Q: The target is a biotin attachment protein from Pseudomonadota.

Target sequence: MAKLKVLLPQFGMGMQDGEIVRWLKSVGDTVADGEPLVEIEAAKTTVEVPSPAAGTLIEIVADEGDTVDVRAHIATIEV

Starting binder: EMSDEEFFEEIYRDFYEENGGSLSPDERAALFASMRLYARFDGMDEARFIRLFRRIAEKYARLRSQ

Predicted structure:
């Protein structure tokens, strides 16, 4: 069983960070490849971070209301 | 400040080390798909991404055999 970090992608040119708006999944949930995990707000736009792989969401690192940097570790998927 | 190539290698290394220095075909496919996701968001050319992934994978295969 391997642990794959979910990172905040760069959704737009010049994006440096985003705010965690709402987690769409909970620790323990099974997720599909590409399934939306969390809504974030960046540059007045709300976007969804997709799961990078199918697996189980085992850790949420960034809480709702947190501002996180692009490429920061925000969750972990067990694959 | 980490270059794009260093960023992708860090993703690979973290996953590789979590698995004790070896990856099953399924684990390698999951890692490839994950890294490709971030490369696409970054706007990296697909051929360049594939070359980068192969270079990183070869590096870690060589380190294992030492």
């Amino acid at each position: 069983m391997a642990k794959l970090k979910v990172l905040l992608p760069q959704f737009g040119m010049g994006m440096q960070d985003g705010e965690i708006v709402r987690w769409l999944k909970s620790v323990g949930d099974t997720v599909a490849d590409g399934e939306p995990l969390v809504e974030i707000e960046a540059a007045k736009t709300t976007v969804e971070v997709p799961s990078p792989a199918a697996g189980t969401l085992i850790e949420i690192v960034a809480d709702e209301g947190d501002t996180v940097d692009v490429r920061a570790h925000i969750a972990t998927i067990e694959v | 400040e980490m270059s794009d190539e260093e960023f992708f290698e860090e993703i690979y290394r973290d996953f590789y080390e979590e698995n004790g220095g070896s990856l099953s075909p399924d684990e390698r496919a999951a890692l490839f798909a994950s890294m490709r996701l971030y490369a696409r968001f970054d706007g990296m050319d697909e051929a360049r991404f594939i070359r980068l992934f192969r270079r990183i994978a070869e590096k870690y295969a060589r380190l294992r055999s030492q």

All structures here, and all gains, losses and neutral effects, are computed estimates rather than measurements.

Do the binder replacements D4I and F7L help or hurt?

A: They are predicted to hurt. Binder D4 forms a salt bridge with target R71, which isoleucine only grazes. Binder F7 lies against target L7 and R71, while leucine keeps just R71. New contacts from binder A30 to target V79 and binder S34 to target P52 apparently do not compensate. The starting binder remains the running best.

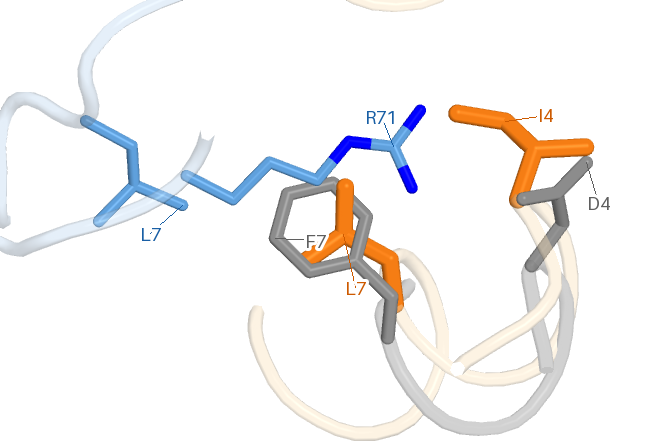
Binder replacements D4I and F7L beside target L7 and R71, with old side chains gray, new ones orange and target residues blue. Each close-up shows one of several predicted models, with close polar atoms joined by dashes; the discussion ignores those that don't recur across predictions.

Q: Do F15I and E27G reduce the binder's affinity for the target?

A: Yes, predicted affinity falls sharply. Binder F15 spans target A2, K3, L4 and V79, whereas isoleucine reaches only L4. Glycine largely gives up the contact of binder E27 with target A2. Glycine and beta-branched isoleucine may also suit these helices poorly, but their effects cannot be separated. Neither is kept.

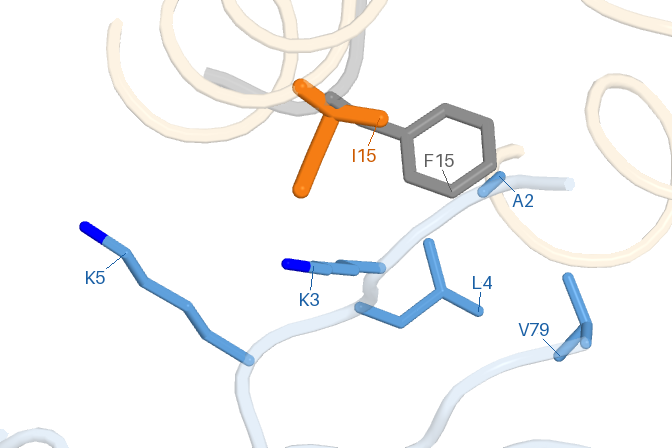
Binder F15I with target A2, K3, L4, K5 and V79.

Q: How would you characterise the effect of E18D with L37M?

A: Favourable: modelled binding improves. In the first helix, the shorter aspartate at binder position 18 mostly withdraws from target K3. In the second, M37 rests against target P50 and P52, as leucine does. Flexible methionine may fit those proline rings better, though the contacts do not show which replacement helps. This design becomes the running best.

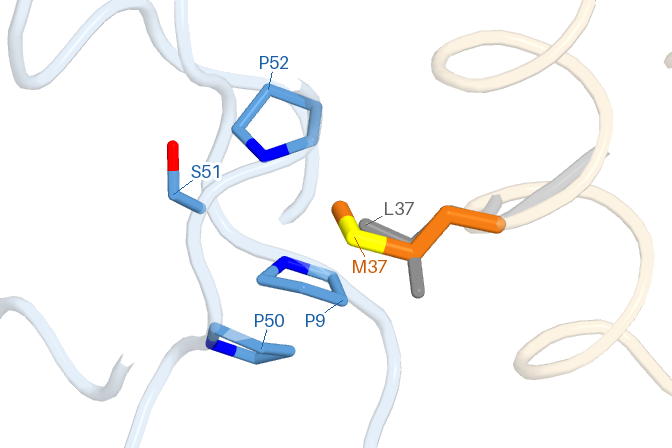
Binder L37M with target P9, P50, S51 and P52.

Q: Is F7L with L31H bad news for binding?

A: Yes, binding is expected to suffer. Binder position 7 again loses target L7, while position 31 only brushes target L4 either way. The salt bridges from binder D4 and D14 to target R71 and K5 disappear, as does binder F15's contact with target V79, although binder E27 gains hydrogen bonds to the target backbone at M1 and A2. Both designs with F7L fare worse, suggesting that the ring's reach matters. The pair is dropped.

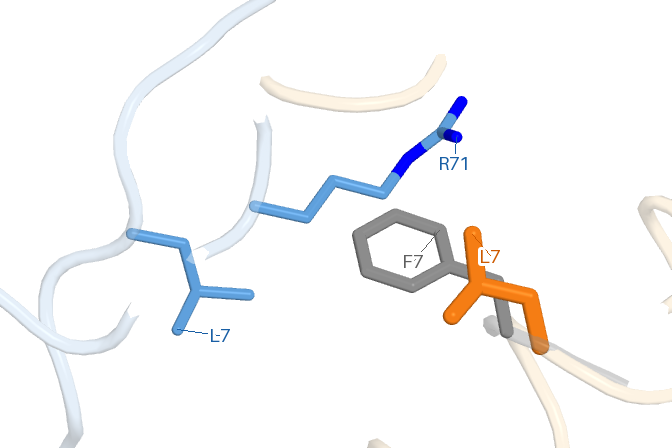
Binder F7L with target L7 and R71.

Q: Assume D4Y and N19Y are introduced. Is binding predicted to drop?

A: Yes, it is predicted to drop steeply. Tyrosine at binder position 4 forfeits the salt bridge with target R71. Binder Y19 keeps the contact with target A2 and adds a hydrogen bond to the backbone of target K3. These changes do not readily explain so large a loss; perhaps one of the bulky rings is hard to accommodate. The running best stands.

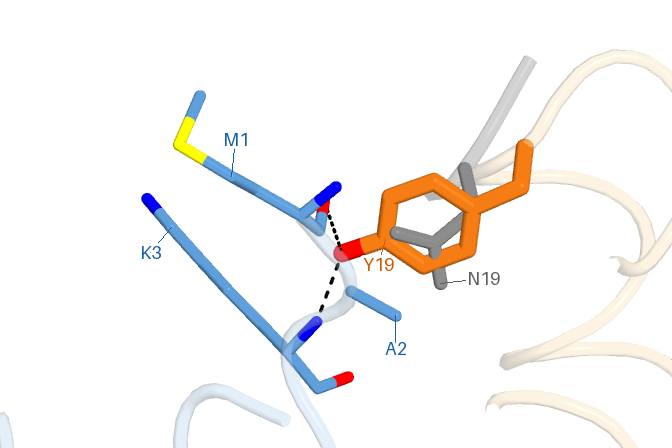
Binder N19Y with target M1, A2 and K3.

Q: Do A33V and S34T help or hurt?

A: They hurt predicted binding. Binder V33 only skims target D33 and P52. Binder T34 retains target L4 and adds both packing and a hydrogen bond to the backbone at target P52, while binder M37 loses target P50. Adjacent beta-branched residues may strain the second helix enough to outweigh the new contacts. Neither is carried forward.

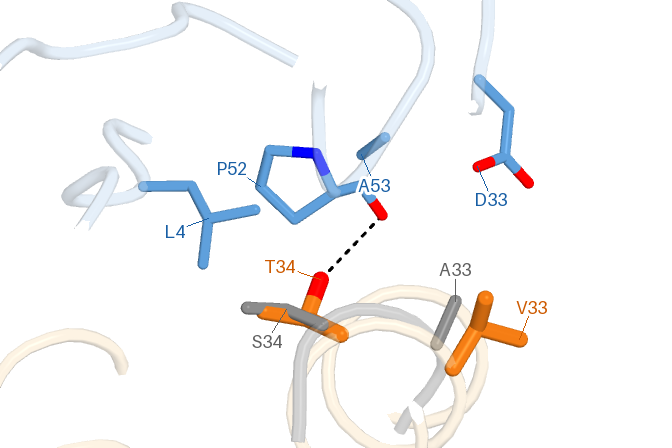
Binder A33V and S34T with target L4, D33, P52 and A53.

Q: Does F41Y reduce affinity?

A: No, computed affinity seems steady. Either ring at this site in the binder's second helix sits against target P9, F11 and P50, and the added hydroxyl finds no hydrogen bond on the target. Binder M37 loses target P50 here too, so that contact seems dispensable. The running best is unchanged.

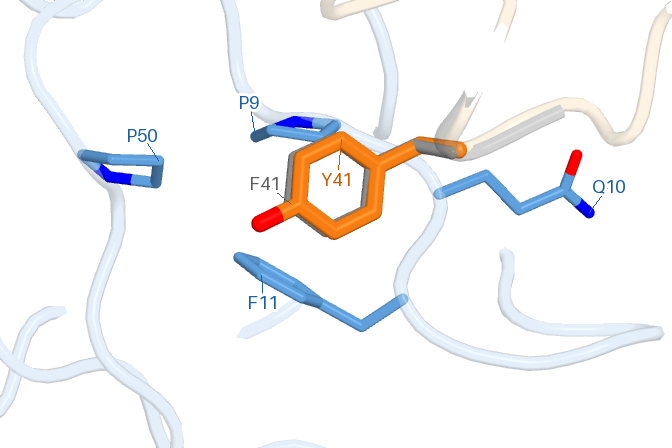
Binder F41Y with target P9, Q10, F11 and P50.

Q: Characterise the effect of E1S on binding.

A: Favourable: predicted binding improves. This position lies in the binder's opening loop, and neither glutamate nor serine holds a lasting contact with the target. The replacement removes a negative charge, but the contacts do not explain the gain. E1S joins the running best.

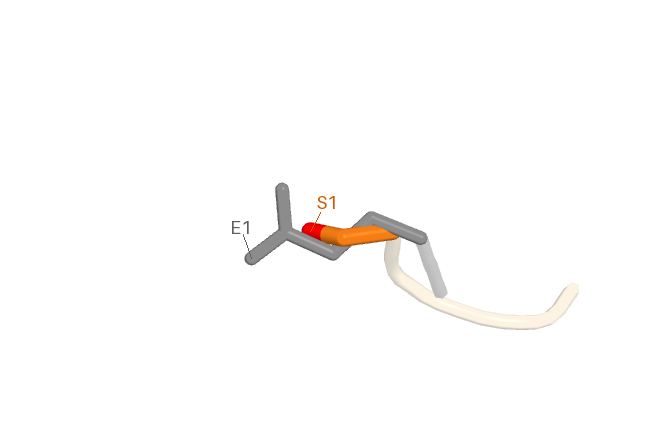
Binder E1S, with no target residue near enough to be drawn.

Q: Is F8L with F41Y bad news for binding?

A: No, good news: modelled binding rises. Binder position 8, in the first helix, has no persistent target contact before or after. Binder Y41 keeps target P9, F11 and P50 but lacks the contact with Q10 that F41 makes in the running best. Since F41Y alone is neutral in the earlier design, F8L or the combination may be responsible, for reasons the contacts do not reveal. Both enter the running best.

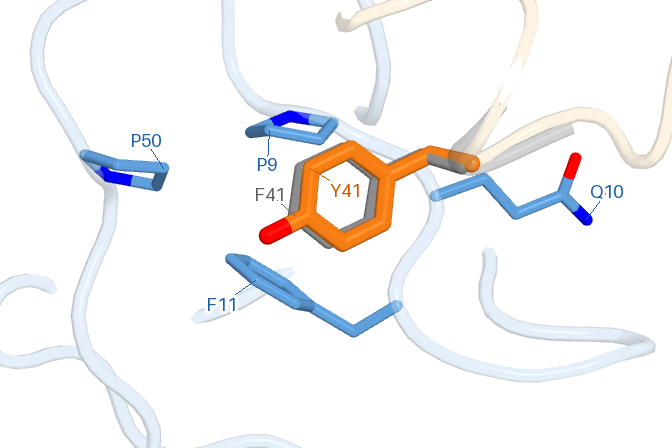
Binder F41Y beside target P9, Q10, F11 and P50.

Q: Suppose F15Y is introduced. Is binding predicted to drop?

A: Yes, it is predicted to drop. Tyrosine covers target A2, K3, L4 and V79 just as phenylalanine does, so no lost contact accounts for it. One possibility is that the hydroxyl is partly shielded from water without gaining a partner. The running best keeps F15.

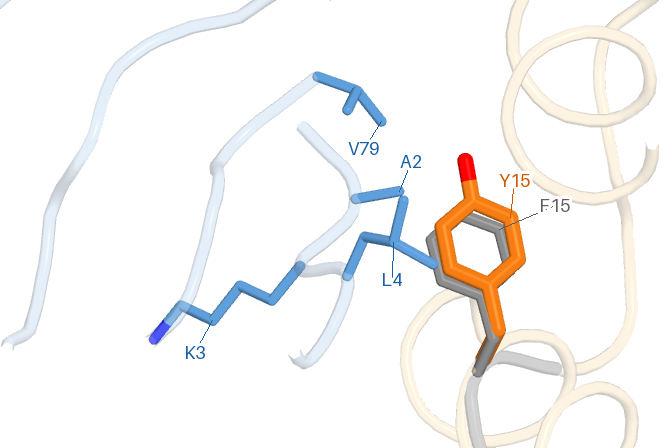
Binder F15Y with target A2, K3, L4 and V79.

Q: Do M2I and Y38F help or hurt?

A: They hurt badly in the prediction. Binder Y38 nestles against target L7 and P9 and hydrogen-bonds to the L7 backbone. Phenylalanine, lacking the hydroxyl, keeps only P9. Binder position 2 also loses its backbone hydrogen bond to target R71. The binder shifts, parting its D4 from target R71 and its A30 from target V79. The hydroxyl plausibly anchors the arrangement, although M2I may share the blame. Both are discarded.

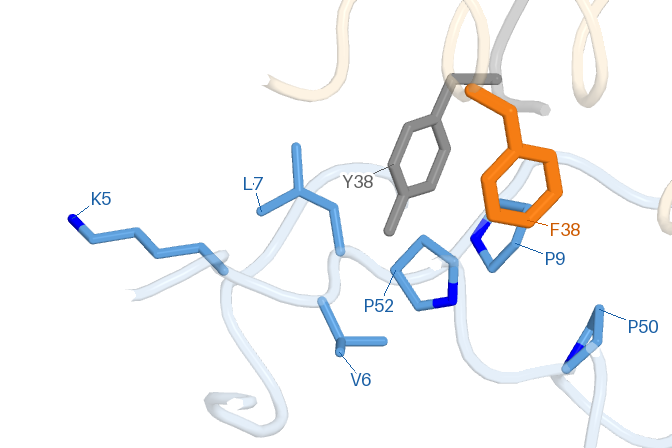
Binder Y38F with target K5, V6, L7, P9, P50 and P52.

Q: Does D4S reduce affinity for the target?

A: No, predicted affinity holds about level. Serine gives up the salt bridge and scarcely reaches target R71. That bridge therefore seems optional, which points toward F7L and N19Y, or the larger residues at binder position 4, as causes of the earlier losses. The running best retains D4.

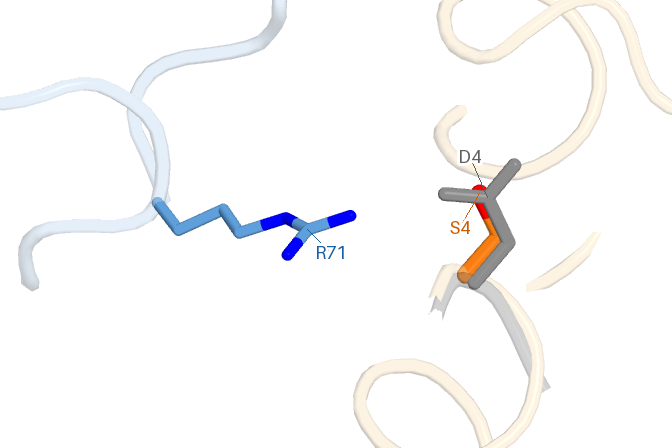
Binder D4S with target R71.

Q: What is the effect of Y38V with D42W?

A: Very unfavourable: computed binding suffers greatly. In the running best, binder Y38 engages target L7 and P9, and binder D42 forms a salt bridge with target R71. This design cannot be placed reliably on the target, so its contacts are unknown. Valine lacks tyrosine's reach and hydroxyl, and tryptophan trades charge for bulk, so either could be damaging. Neither is kept.

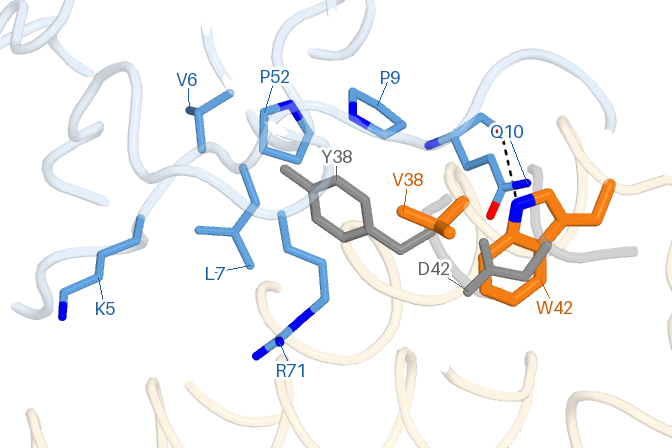
Binder Y38V and D42W with target K5, V6, L7, P9, Q10, P52 and R71.

Q: Are F15L and N19L bad news for binding?

A: No, the predicted news is neutral. Binder L15 keeps target A2 but lets go of K3, L4 and V79. Binder L19 also touches target A2, without the hydrogen bond that N19 now makes to the target K3 backbone, and binder A30 loses target V79. F15's broad contact thus seems replaceable, at least alongside N19L, perhaps because leucine suits a helix well. The running best stays as it is.

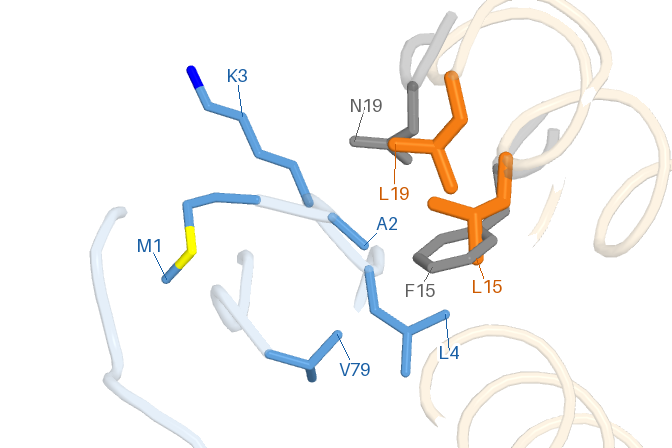
Binder F15L and N19L with target M1, A2, K3, L4 and V79.

Q: Assume D14R and L31Y are introduced. Is binding predicted to drop?

A: Yes, a large drop is predicted. Binder D14 lies against target K5 in a salt bridge, and arginine puts a positive charge beside that lysine instead. Binder Y31 loses leucine's faint contact with target L4. Elsewhere, binder F15 loses target V79, while binder E27 gains a hydrogen bond to the target A2 backbone. Repulsion is a likely cause, though L31Y may contribute. The pair is set aside.

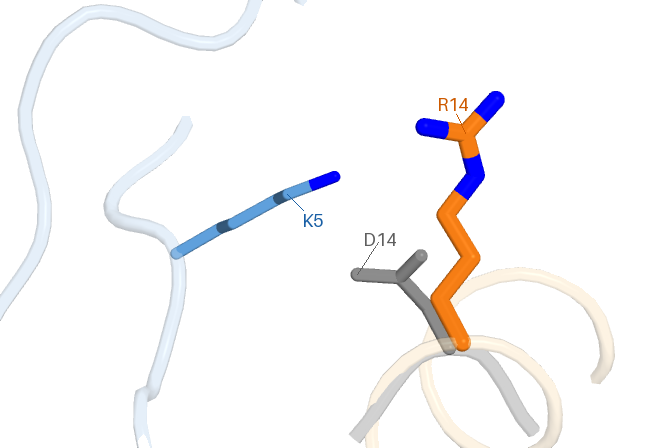
Binder D14R with target K5.

Q: Does S34A help or hurt?

A: Neither, by prediction. Binder A34 preserves the contact with target L4 and adds packing and a hydrogen bond between backbones at target P52. As in the design with threonine here, extra contact with that proline brings no overall gain. S34 stays.

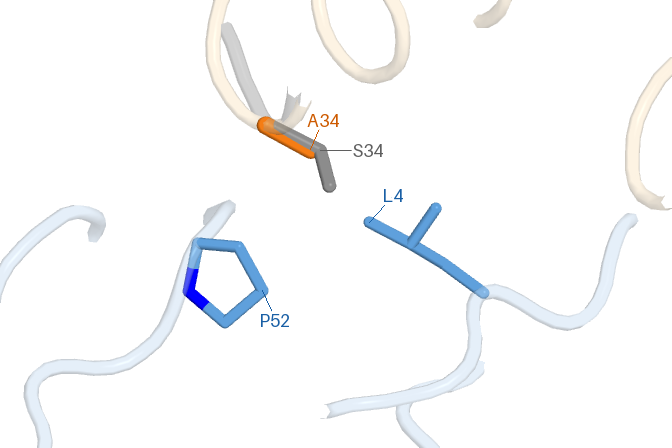
Binder S34A with target L4 and P52.

Q: Which design is best overall?

A: The one carrying E1S, F8L, E18D, L37M and F41Y. It is predicted to bind far better than the starting binder, and its interface is modelled with confidence.

Its sequence: SMSDEEFLEEIYRDFYEDNGGSLSPDERAALFASMRMYARYDGMDEARFIRLFRRIAEKYARLRSQ

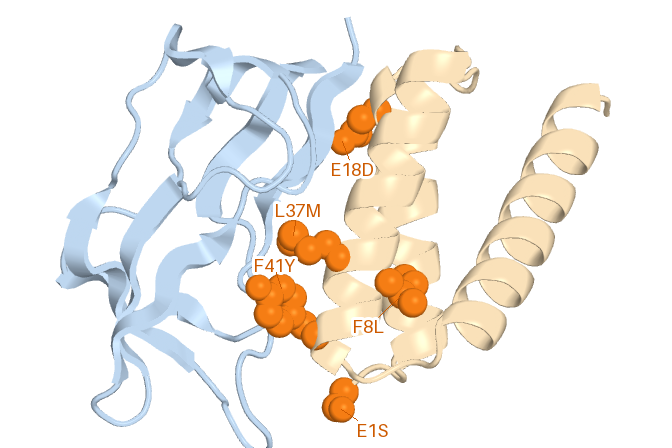
The whole final complex, with the target pale blue, the binder pale orange and side chains that differ from the start as orange spheres.

Q: What does this target want from a binder?

A: The predictions favour helices that lay nonpolar side chains over the target's strands and prolines, supported by well-placed polar groups. In the binder's first helix, F7 and I11 cover target L7, acidic D14 meets target K5, and F15 covers target A2, K3, L4 and V79. Position 15 seems to prefer a nonpolar side chain, with leucine tolerated alongside N19L.

In the second helix, they favour a small serine or alanine at 34, methionine at 37 (tried only with E18D) against target P50 and P52, and phenylalanine or tyrosine at 41 against target P9, F11 and P50. Binder Y38 appears to supply both packing and a hydrogen bond to the target L7 backbone. Acidic binder D42 pairs with target R71, while binder D4's bridge to it appears expendable.

The predictions disfavour tyrosine at binder position 15. On the less certain evidence of paired replacements, they also argue against shrinking F7, reversing the charge at 14, removing Y38's hydroxyl, placing bulky aromatics at 4, 19, 31 or 42, and introducing glycine at 27 or beta-branched residues at 15, 33 and 34.